# Nanobody substitutions against a Bordetella pertussis FecR family protein

Target, a FecR family protein from Bordetella pertussis: MADASTGVGERRQIVPGPGVRLVLASDSAVRLRIDATRRAIALLRGEMLVDVHSGAAQPALQVDTGYGMALAEQARFGVCRAGGSARIGVYAGSVQVASAPHAPWHRGEAGESLRLD

Starting nanobody binder, numbered sequentially along the chain: EVQLQASGGGLVQAGGSLRLSCAASGRTSSLSTTAWFRQAPGKEREFVTAINLWTGTTSYTDSVKGRFTISRDNAKNTVYLEMNSLKPEDTAVYYCATDRLGLYGEDDLDGDVDYWGQGTQVTVSS

Predicted structure:
Amino acid sequence: MADASTGVGERRQIVPGPGVRLVLASDSAVRLRIDATRRAIALLRGEMLVDVHSGAAQPALQVDTGYGMALAEQARFGVCRAGGSARIGVYAGSVQVASAPHAPWHRGEAGESLRLD
Amino acid sequence: EVQLQASGGGLVQAGGSLRLSCAASGRTSSLSTTAWFRQAPGKEREFVTAINLWTGTTSYTDSVKGRFTISRDNAKNTVYLEMNSLKPEDTAVYYCATDRLGLYGEDDLDGDVDYWGQGTQVTVSS
Repeated sequence: MADASTGVGERRQIVPGPGVRLVLASDSAVRLRIDATRRAIALLRGEMLVDVHSGAAQPALQVDTGYGMALAEQARFGVCRAGGSARIGVYAGSVQVASAPHAPWHRGEAGESLRLD
Repeated sequence: EVQLQASGGGLVQAGGSLRLSCAASGRTSSLSTTAWFRQAPGKEREFVTAINLWTGTTSYTDSVKGRFTISRDNAKNTVYLEMNSLKPEDTAVYYCATDRLGLYGEDDLDGDVDYWGQGTQVTVSS
């Protein structure tokens, strides 16, 4: 069950908690679990832009892309699901990604794009 | 869909050890956390321990710290619970559970679990 979604052609800005801002693009859906001890988002379909800024003692933001996990503390990045994969585009800061729990983590810096499948 | 199969329960004397397994099958790539809960006769189900499948971070309820160890084998989609120095108070049906967004203790019980396994009985005799 999605906590927030958009229809075709709709965009929606969400501030689900301190230091996290999302923009959902067309035909997108997310689940959210953000509280004092955890910051987690699952992208169920579509595309979103994520802006995360972590203060002291805040956990890294976890983003389940459907094809792997992204972790970020200070970053602006996009996540897009299409064609059996996820693409992550980093606009500022850095993001760590892994395609599976046992897979190696890779860091993406501003200007880089990463694929998870 | 995800299916969870808990196994490894049994009857053991106080001070003994058991190893429980929770094997996941189905669409497991989106799972974040696996946890163990237990329910003793006449009591409410309670959180025991959890492990984040991506980071390996663990948590334990106070009554089992130092005696129980949760671990993972992500290649086999299996989480283990090593139970040592067992006490009669540990007697319960043990359930594994999983969630896409994380399970971190007793406050996460009903609203946060996506999938429950069947229980496995652990009985500790004095």

All structures and outcomes here were computed predictions, untested by experiment.

## 1. W54L/R100Y

Binder Trp54, in CDR2, lay against the target's Gly68, Met69, Ala98 to Pro101 and Trp105. Arg100, in CDR3, formed a salt bridge with target Asp64 but sat near the like-charged Arg81.

The pair was expected to hurt badly. No reliable pose emerged, so the cause was uncertain, though leucine may have covered too little of this broad, mostly nonpolar patch.

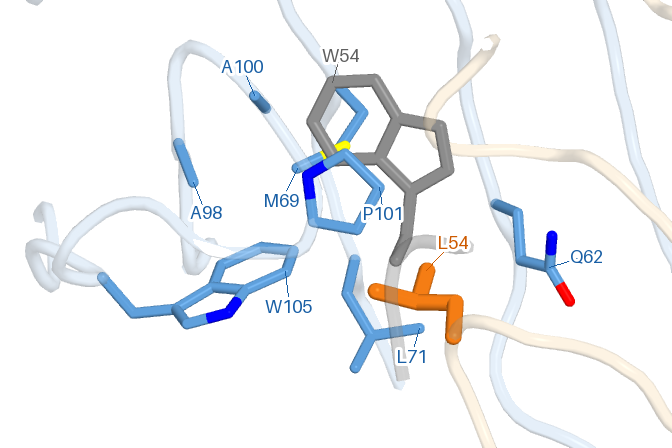
W54L beside target Met69, Pro101 and Trp105, with the old side chain gray, the new one orange and target residues blue. In every panel, a dashed line is a polar contact in that particular model; the text follows the consensus of the predictions, so the two can differ.

## 2. W54L/D114Y

Leucine again replaced the binder's Trp54 on the nonpolar patch, while tyrosine replaced CDR3 Asp114, a salt-bridge partner of target Arg31.

This mutant was expected to hurt. It could not be placed with confidence, and the loss of either the aromatic ring or the negative charge could have been responsible.

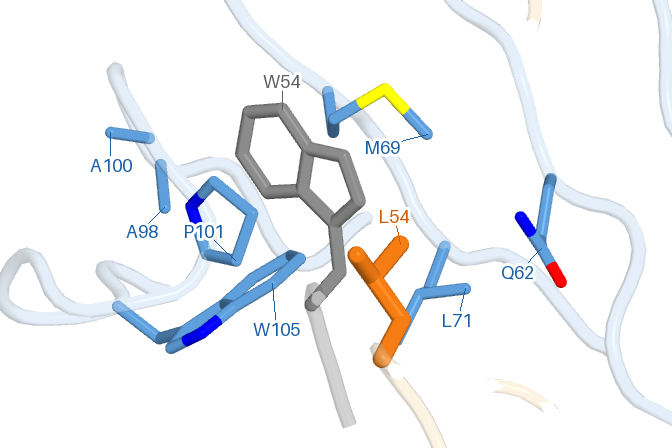
W54L with target Gln62, Met69, Ala98 and Trp105.

## 3. W54I/D108L

Isoleucine took the place of binder Trp54 on the same patch, and leucine that of CDR3 Asp108, which paired with target Arg38.

These substitutions were also expected to hurt. The pose was uncertain, but a branched aliphatic side chain was plausibly a poor stand-in for a flat ring.

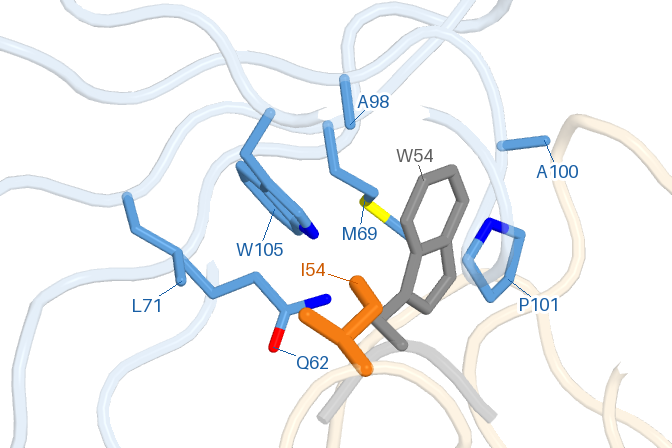
W54I among target Met69, Ala98, Pro101 and Trp105.

## 4. S30T/D108N

Binder Ser30, in CDR1, grazed target Asp64, and Asp108 held its salt bridge to target Arg38.

The mutant was expected to make little difference, and the parent sequence was retained. Thr30 brushed target Asp64 and Gly66, Asn108 had no lasting contact, and binder Tyr104 stopped packing against target Arg38. The salt bridge therefore looked dispensable, which cast suspicion on W54I in the previous mutant.

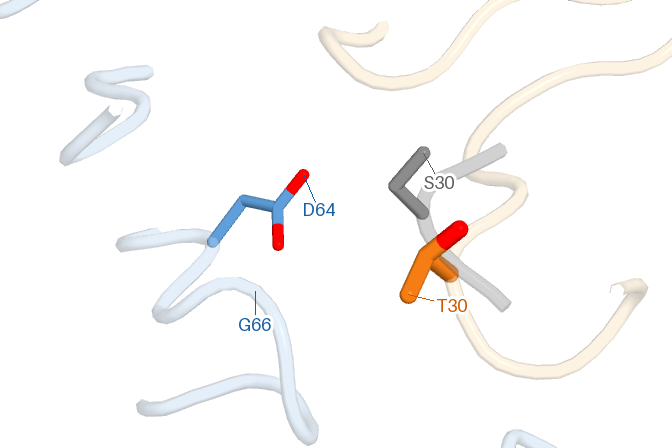
S30T next to target Asp64 and Gly66.

## 5. L53P/R100Q

Binder Leu53, in CDR2, lightly touched target Pro101, while Arg100 paired with target Asp64 close to target Arg81.

Together the changes were expected to hurt, and they yielded no dependable pose. Proline might have distorted CDR2, or losing the salt bridge might have cost more than easing the repulsion gained.

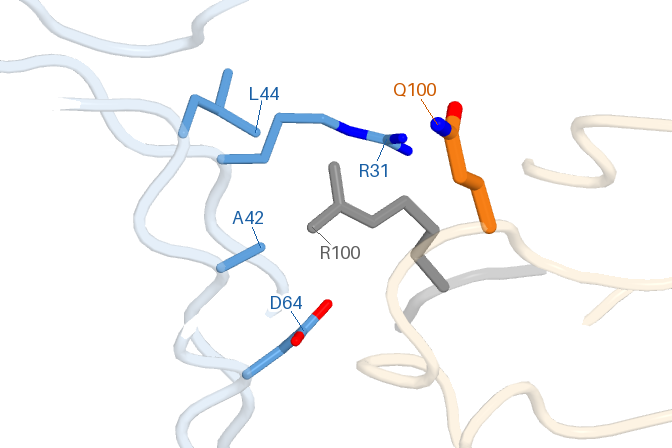
R100Q laid onto the parent's pose, with target Arg31, Ala42, Leu44 and Asp64.

## 6. Y104A/D110E

In the binder's CDR3, Tyr104 rested on target Arg38, and Asp110 had no persistent contact.

The pair was expected neither to help nor to hurt, and was not kept. Ala104 only skimmed target Arg38, while the binder's framework Asn74 gained packing against target His102. The ring at 104 apparently contributed little.

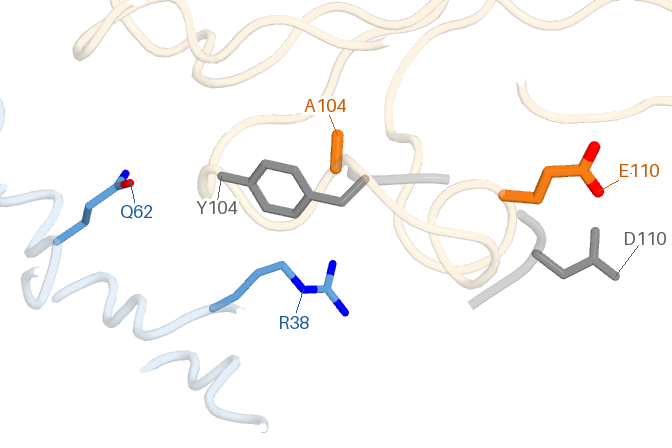
Y104A/D110E with target Arg38 and Gln62.

## 7. W54Y/E106A

Binder Trp54 covered the target patch around Met69 and Pro101, whereas CDR3 Glu106 made no stable contact.

This mutant was expected to help and became the parent sequence. The pose shifted, with Tyr54 packing against target Met69, Ala98, Ala100, Pro101 and Trp105, though no longer Gly68 or Ser99. Binder Leu53 settled onto target Pro101, and binder Asn74 onto target His102. A smaller ring may have let these neighbors approach, but removing the Glu106 charge could also have mattered.

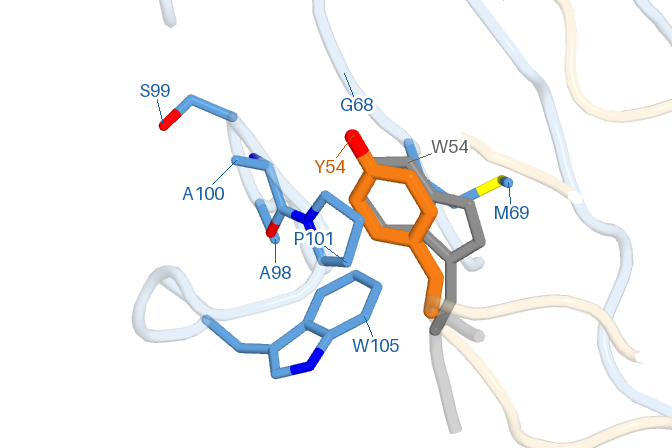
W54Y with target Gly68, Met69, Ala98 to Pro101 and Trp105.

## 8. Y54Q/L101K

Binder Tyr54 occupied the nonpolar patch. In the shifted pose, CDR3 Leu101 only grazed target Ala42, Leu44, Asp64, Gly66 and Arg81.

The substitutions were expected to hurt severely. There was no trustworthy pose to interpret, but both put polar groups near nonpolar surface, where shedding water was likely to be costly.

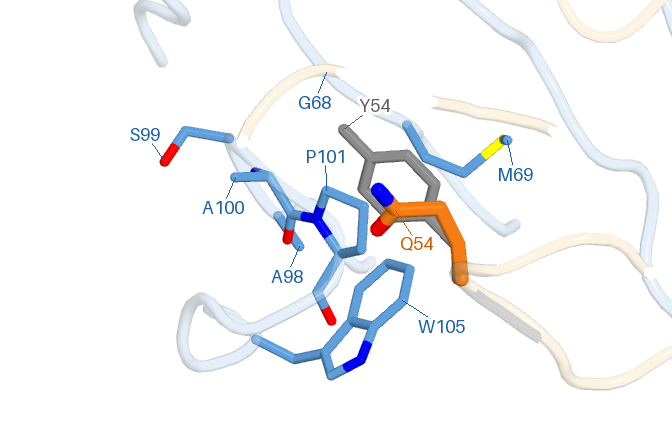
Y54Q superimposed on the parent's pose, beside target Met69, Pro101 and Trp105.

## 9. Y54W/Y104L

Binder Tyr54, on the Met69 patch of the target, reverted to tryptophan. Leucine replaced Tyr104, which brushed target Arg33 and Arg38.

The combination was expected to hurt. The pose moved, Trp54 recovered its original contacts, Leu104 skimmed target Arg38, and binder Asn74 lost its packing on target His102. This fitted a preference for tyrosine at 54, although Y104L clouded the comparison.

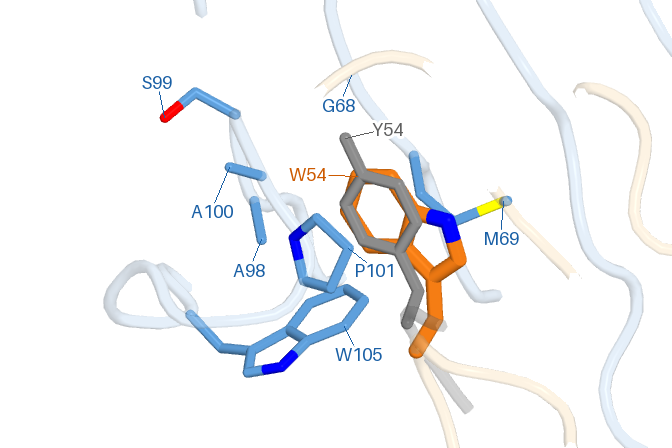
Y54W with target Gly68, Met69, Ser99, Pro101 and Trp105.

## 10. L53H/L103F

Binder Leu53 lay against target Pro101, and CDR3 Leu103 had no regular partner.

Changing the two was expected to hurt. His53 still packed against target Pro101, Phe103 found no lasting contact, and binder Leu101 gained packing on target Asp64. These contacts did not explain the result.

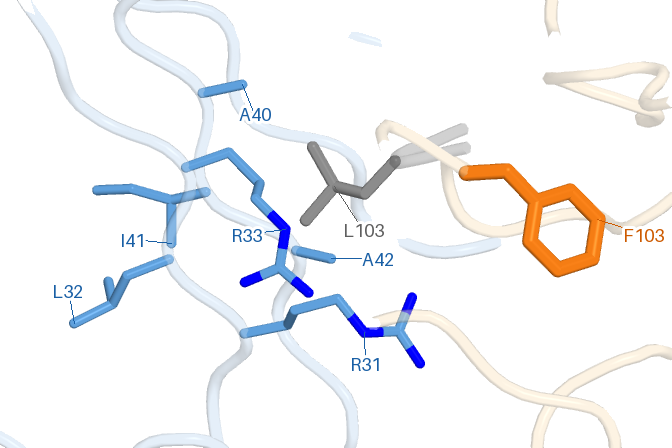
L103F with target Arg31 to Arg33 and Ala40 to Ala42.

## 11. Y54I/L103Q

Isoleucine replaced binder Tyr54 on the nonpolar patch, and glutamine replaced Leu103, which lacked a stable contact.

This mutant was expected to hurt greatly and gave no reliable pose. Loss of the ring seemed the likelier cause, given the earlier mutants with leucine or isoleucine at 54.

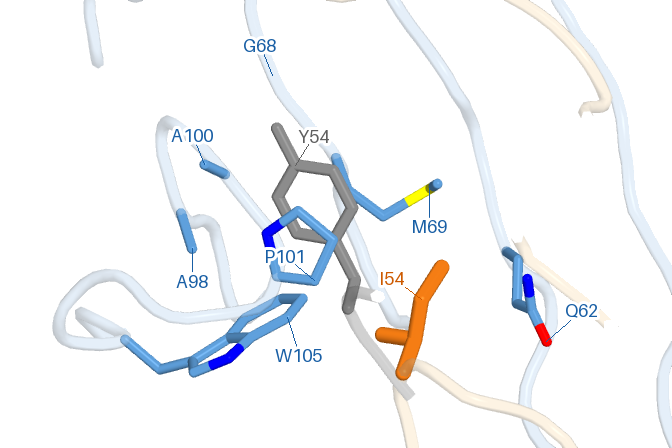
Y54I beside target Met69, Ala98, Pro101 and Trp105.

## 12. D99T/Y104D

Binder Asp99, in CDR3, had paired with target Arg31 at the start but had no steady partner in the parent sequence. Tyr104 lightly touched target Arg33 and Arg38.

The pair was expected to help greatly, and this mutant became the parent sequence. In a shifted pose, Asp104 hydrogen-bonded to target Gln62, Thr99 grazed target Arg31, and binder Leu103 gained packing against target Arg38. A short hydrogen-bond acceptor at 104 may have reseated CDR3, though neither substitution was tested alone.

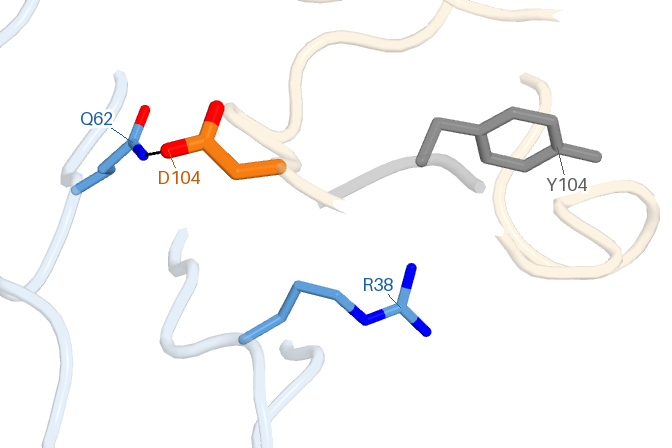
Y104D with target Arg38 and Gln62, the old binder laid onto the new pose.

## 13. L31F/Y54K

Binder Leu31, in CDR1, just reached target Pro101. Tyr54 now covered target Gly68, Met69, Ala98, Ala100, Pro101 and Trp105.

These changes were expected to hurt badly. No pose could be trusted, but a charged lysine probably suited the nonpolar patch poorly, and the bulkier Phe31 might have added crowding.

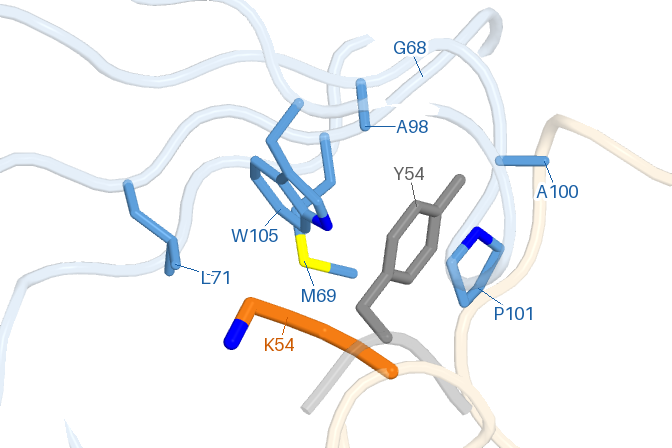
Y54K among target Met69, Leu71, Pro101 and Trp105.

## 14. R100L/L109F

Both binder residues, in CDR3, made only glancing contacts: Arg100 with target Ala42, Leu44 and Asp64, and Leu109 with target Arg38.

The mutant was expected to hurt severely. Leu100 packed against target Ala42, and Phe109 had no lasting contact. Binder Ser32 and Asn74 gained hydrogen bonds to target Asp64 and the Pro101 backbone, respectively, and binder Leu101 reached target Arg33. However, binder Ser30 lost its packing on target Gly66, as did Leu103 on target Arg33 and Arg38. Those losses may have outweighed the gains.

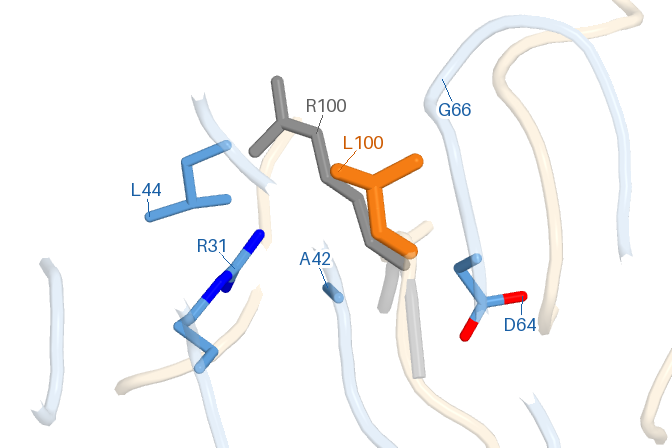
R100L with target Ala42, Leu44 and Asp64.

## 15. S30G/L101A

Binder Ser30 rested on target Gly66, and Leu101 nestled among target Arg31, Leu32, Ala40, Ile41 and Ala42.

Trimming both was expected to hurt greatly. Gly30 only brushed target Asp64, Gly66 to Gly68 and Ser99, and Ala101 only grazed target Arg31, Ala42 and Asp64. Binder Ser32 gained a hydrogen bond to target Asp64. Alanine was probably too small to cover the target's strands, and glycine may also have loosened CDR1.

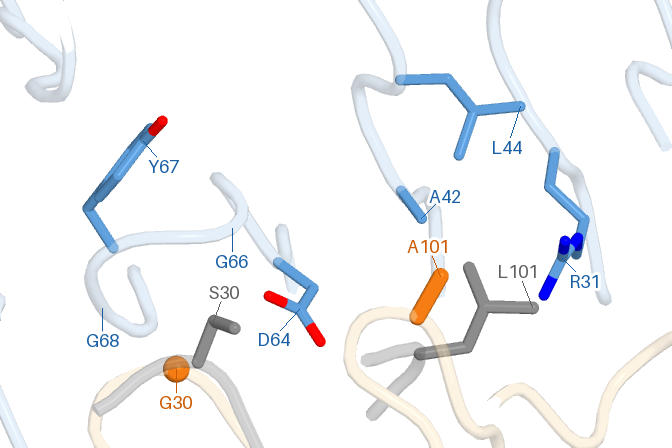
S30G/L101A with target Arg31, Ala42, Asp64 and Gly66, the old binder overlaid on the new pose.

## 16. D104E/D112P

Binder Asp104 hydrogen-bonded to target Gln62. Asp112, also in CDR3, made a backbone hydrogen bond to target Arg31 and both packed and formed a salt bridge with target Arg33.

The substitutions were expected to hurt badly. Glu104 merely skimmed target Arg38, and Pro112 only packed against target Arg31. Binder Ser30 and Leu103 lost their packing, while binder Ser32, Asn74 and Arg100 gained hydrogen bonds to the target. Glutamate may have been too long to meet Gln62, and proline, with neither a charge nor a backbone NH, probably could not replace Asp112.

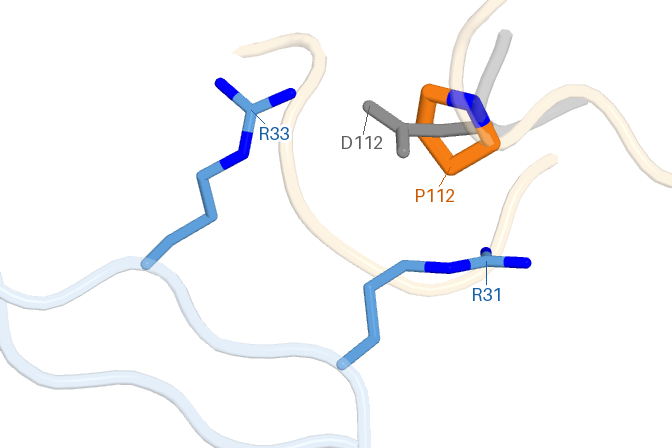
D112P with target Arg31 and Arg33, the old binder overlaid on the new pose.

## The best design and what the predictions favored

Mutant 12 was the best overall. It carried W54Y/D99T/Y104D/E106A, a set expected to help greatly relative to the start.

Final sequence: EVQLQASGGGLVQAGGSLRLSCAASGRTSSLSTTAWFRQAPGKEREFVTAINLYTGTTSYTDSVKGRFTISRDNAKNTVYLEMNSLKPEDTAVYYCATTRLGLDGADDLDGDVDYWGQGTQVTVSS

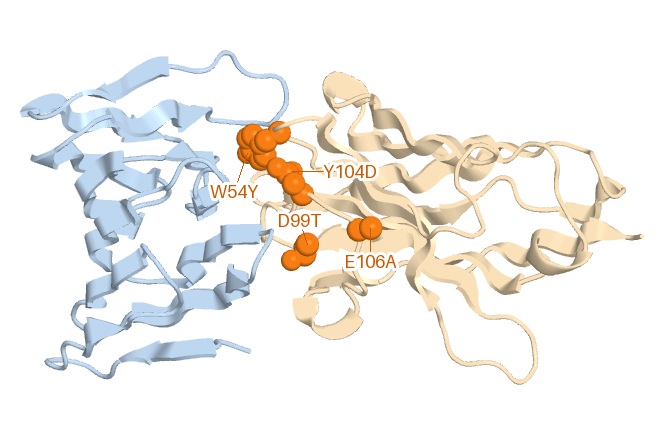
The final complex, with the target pale blue, the binder pale orange and side chains that differ from the start as orange spheres.

The predictions favored an aromatic residue at binder position 54, apparently tyrosine over tryptophan, on the target patch around Met69, Pro101 and Trp105. Binder Leu53 and Asn74 packed alongside it, and Ser30 rested on target Gly66. In CDR3 they favored leucines at 101 and 103 against the target's strands, a short acceptor at 104 for target Gln62, and aspartates at 107, 112 and 114 facing target Arg38, Arg33 and Arg31, respectively.

Because substitutions came in pairs, these individual preferences remained inferences. The predictions argued against nonaromatic residues at binder position 54, a small or charged residue at 101, replacing Arg100, lengthening Asp104, and proline at 53 or 112. They also disfavored gaining hydrogen bonds at the expense of established packing.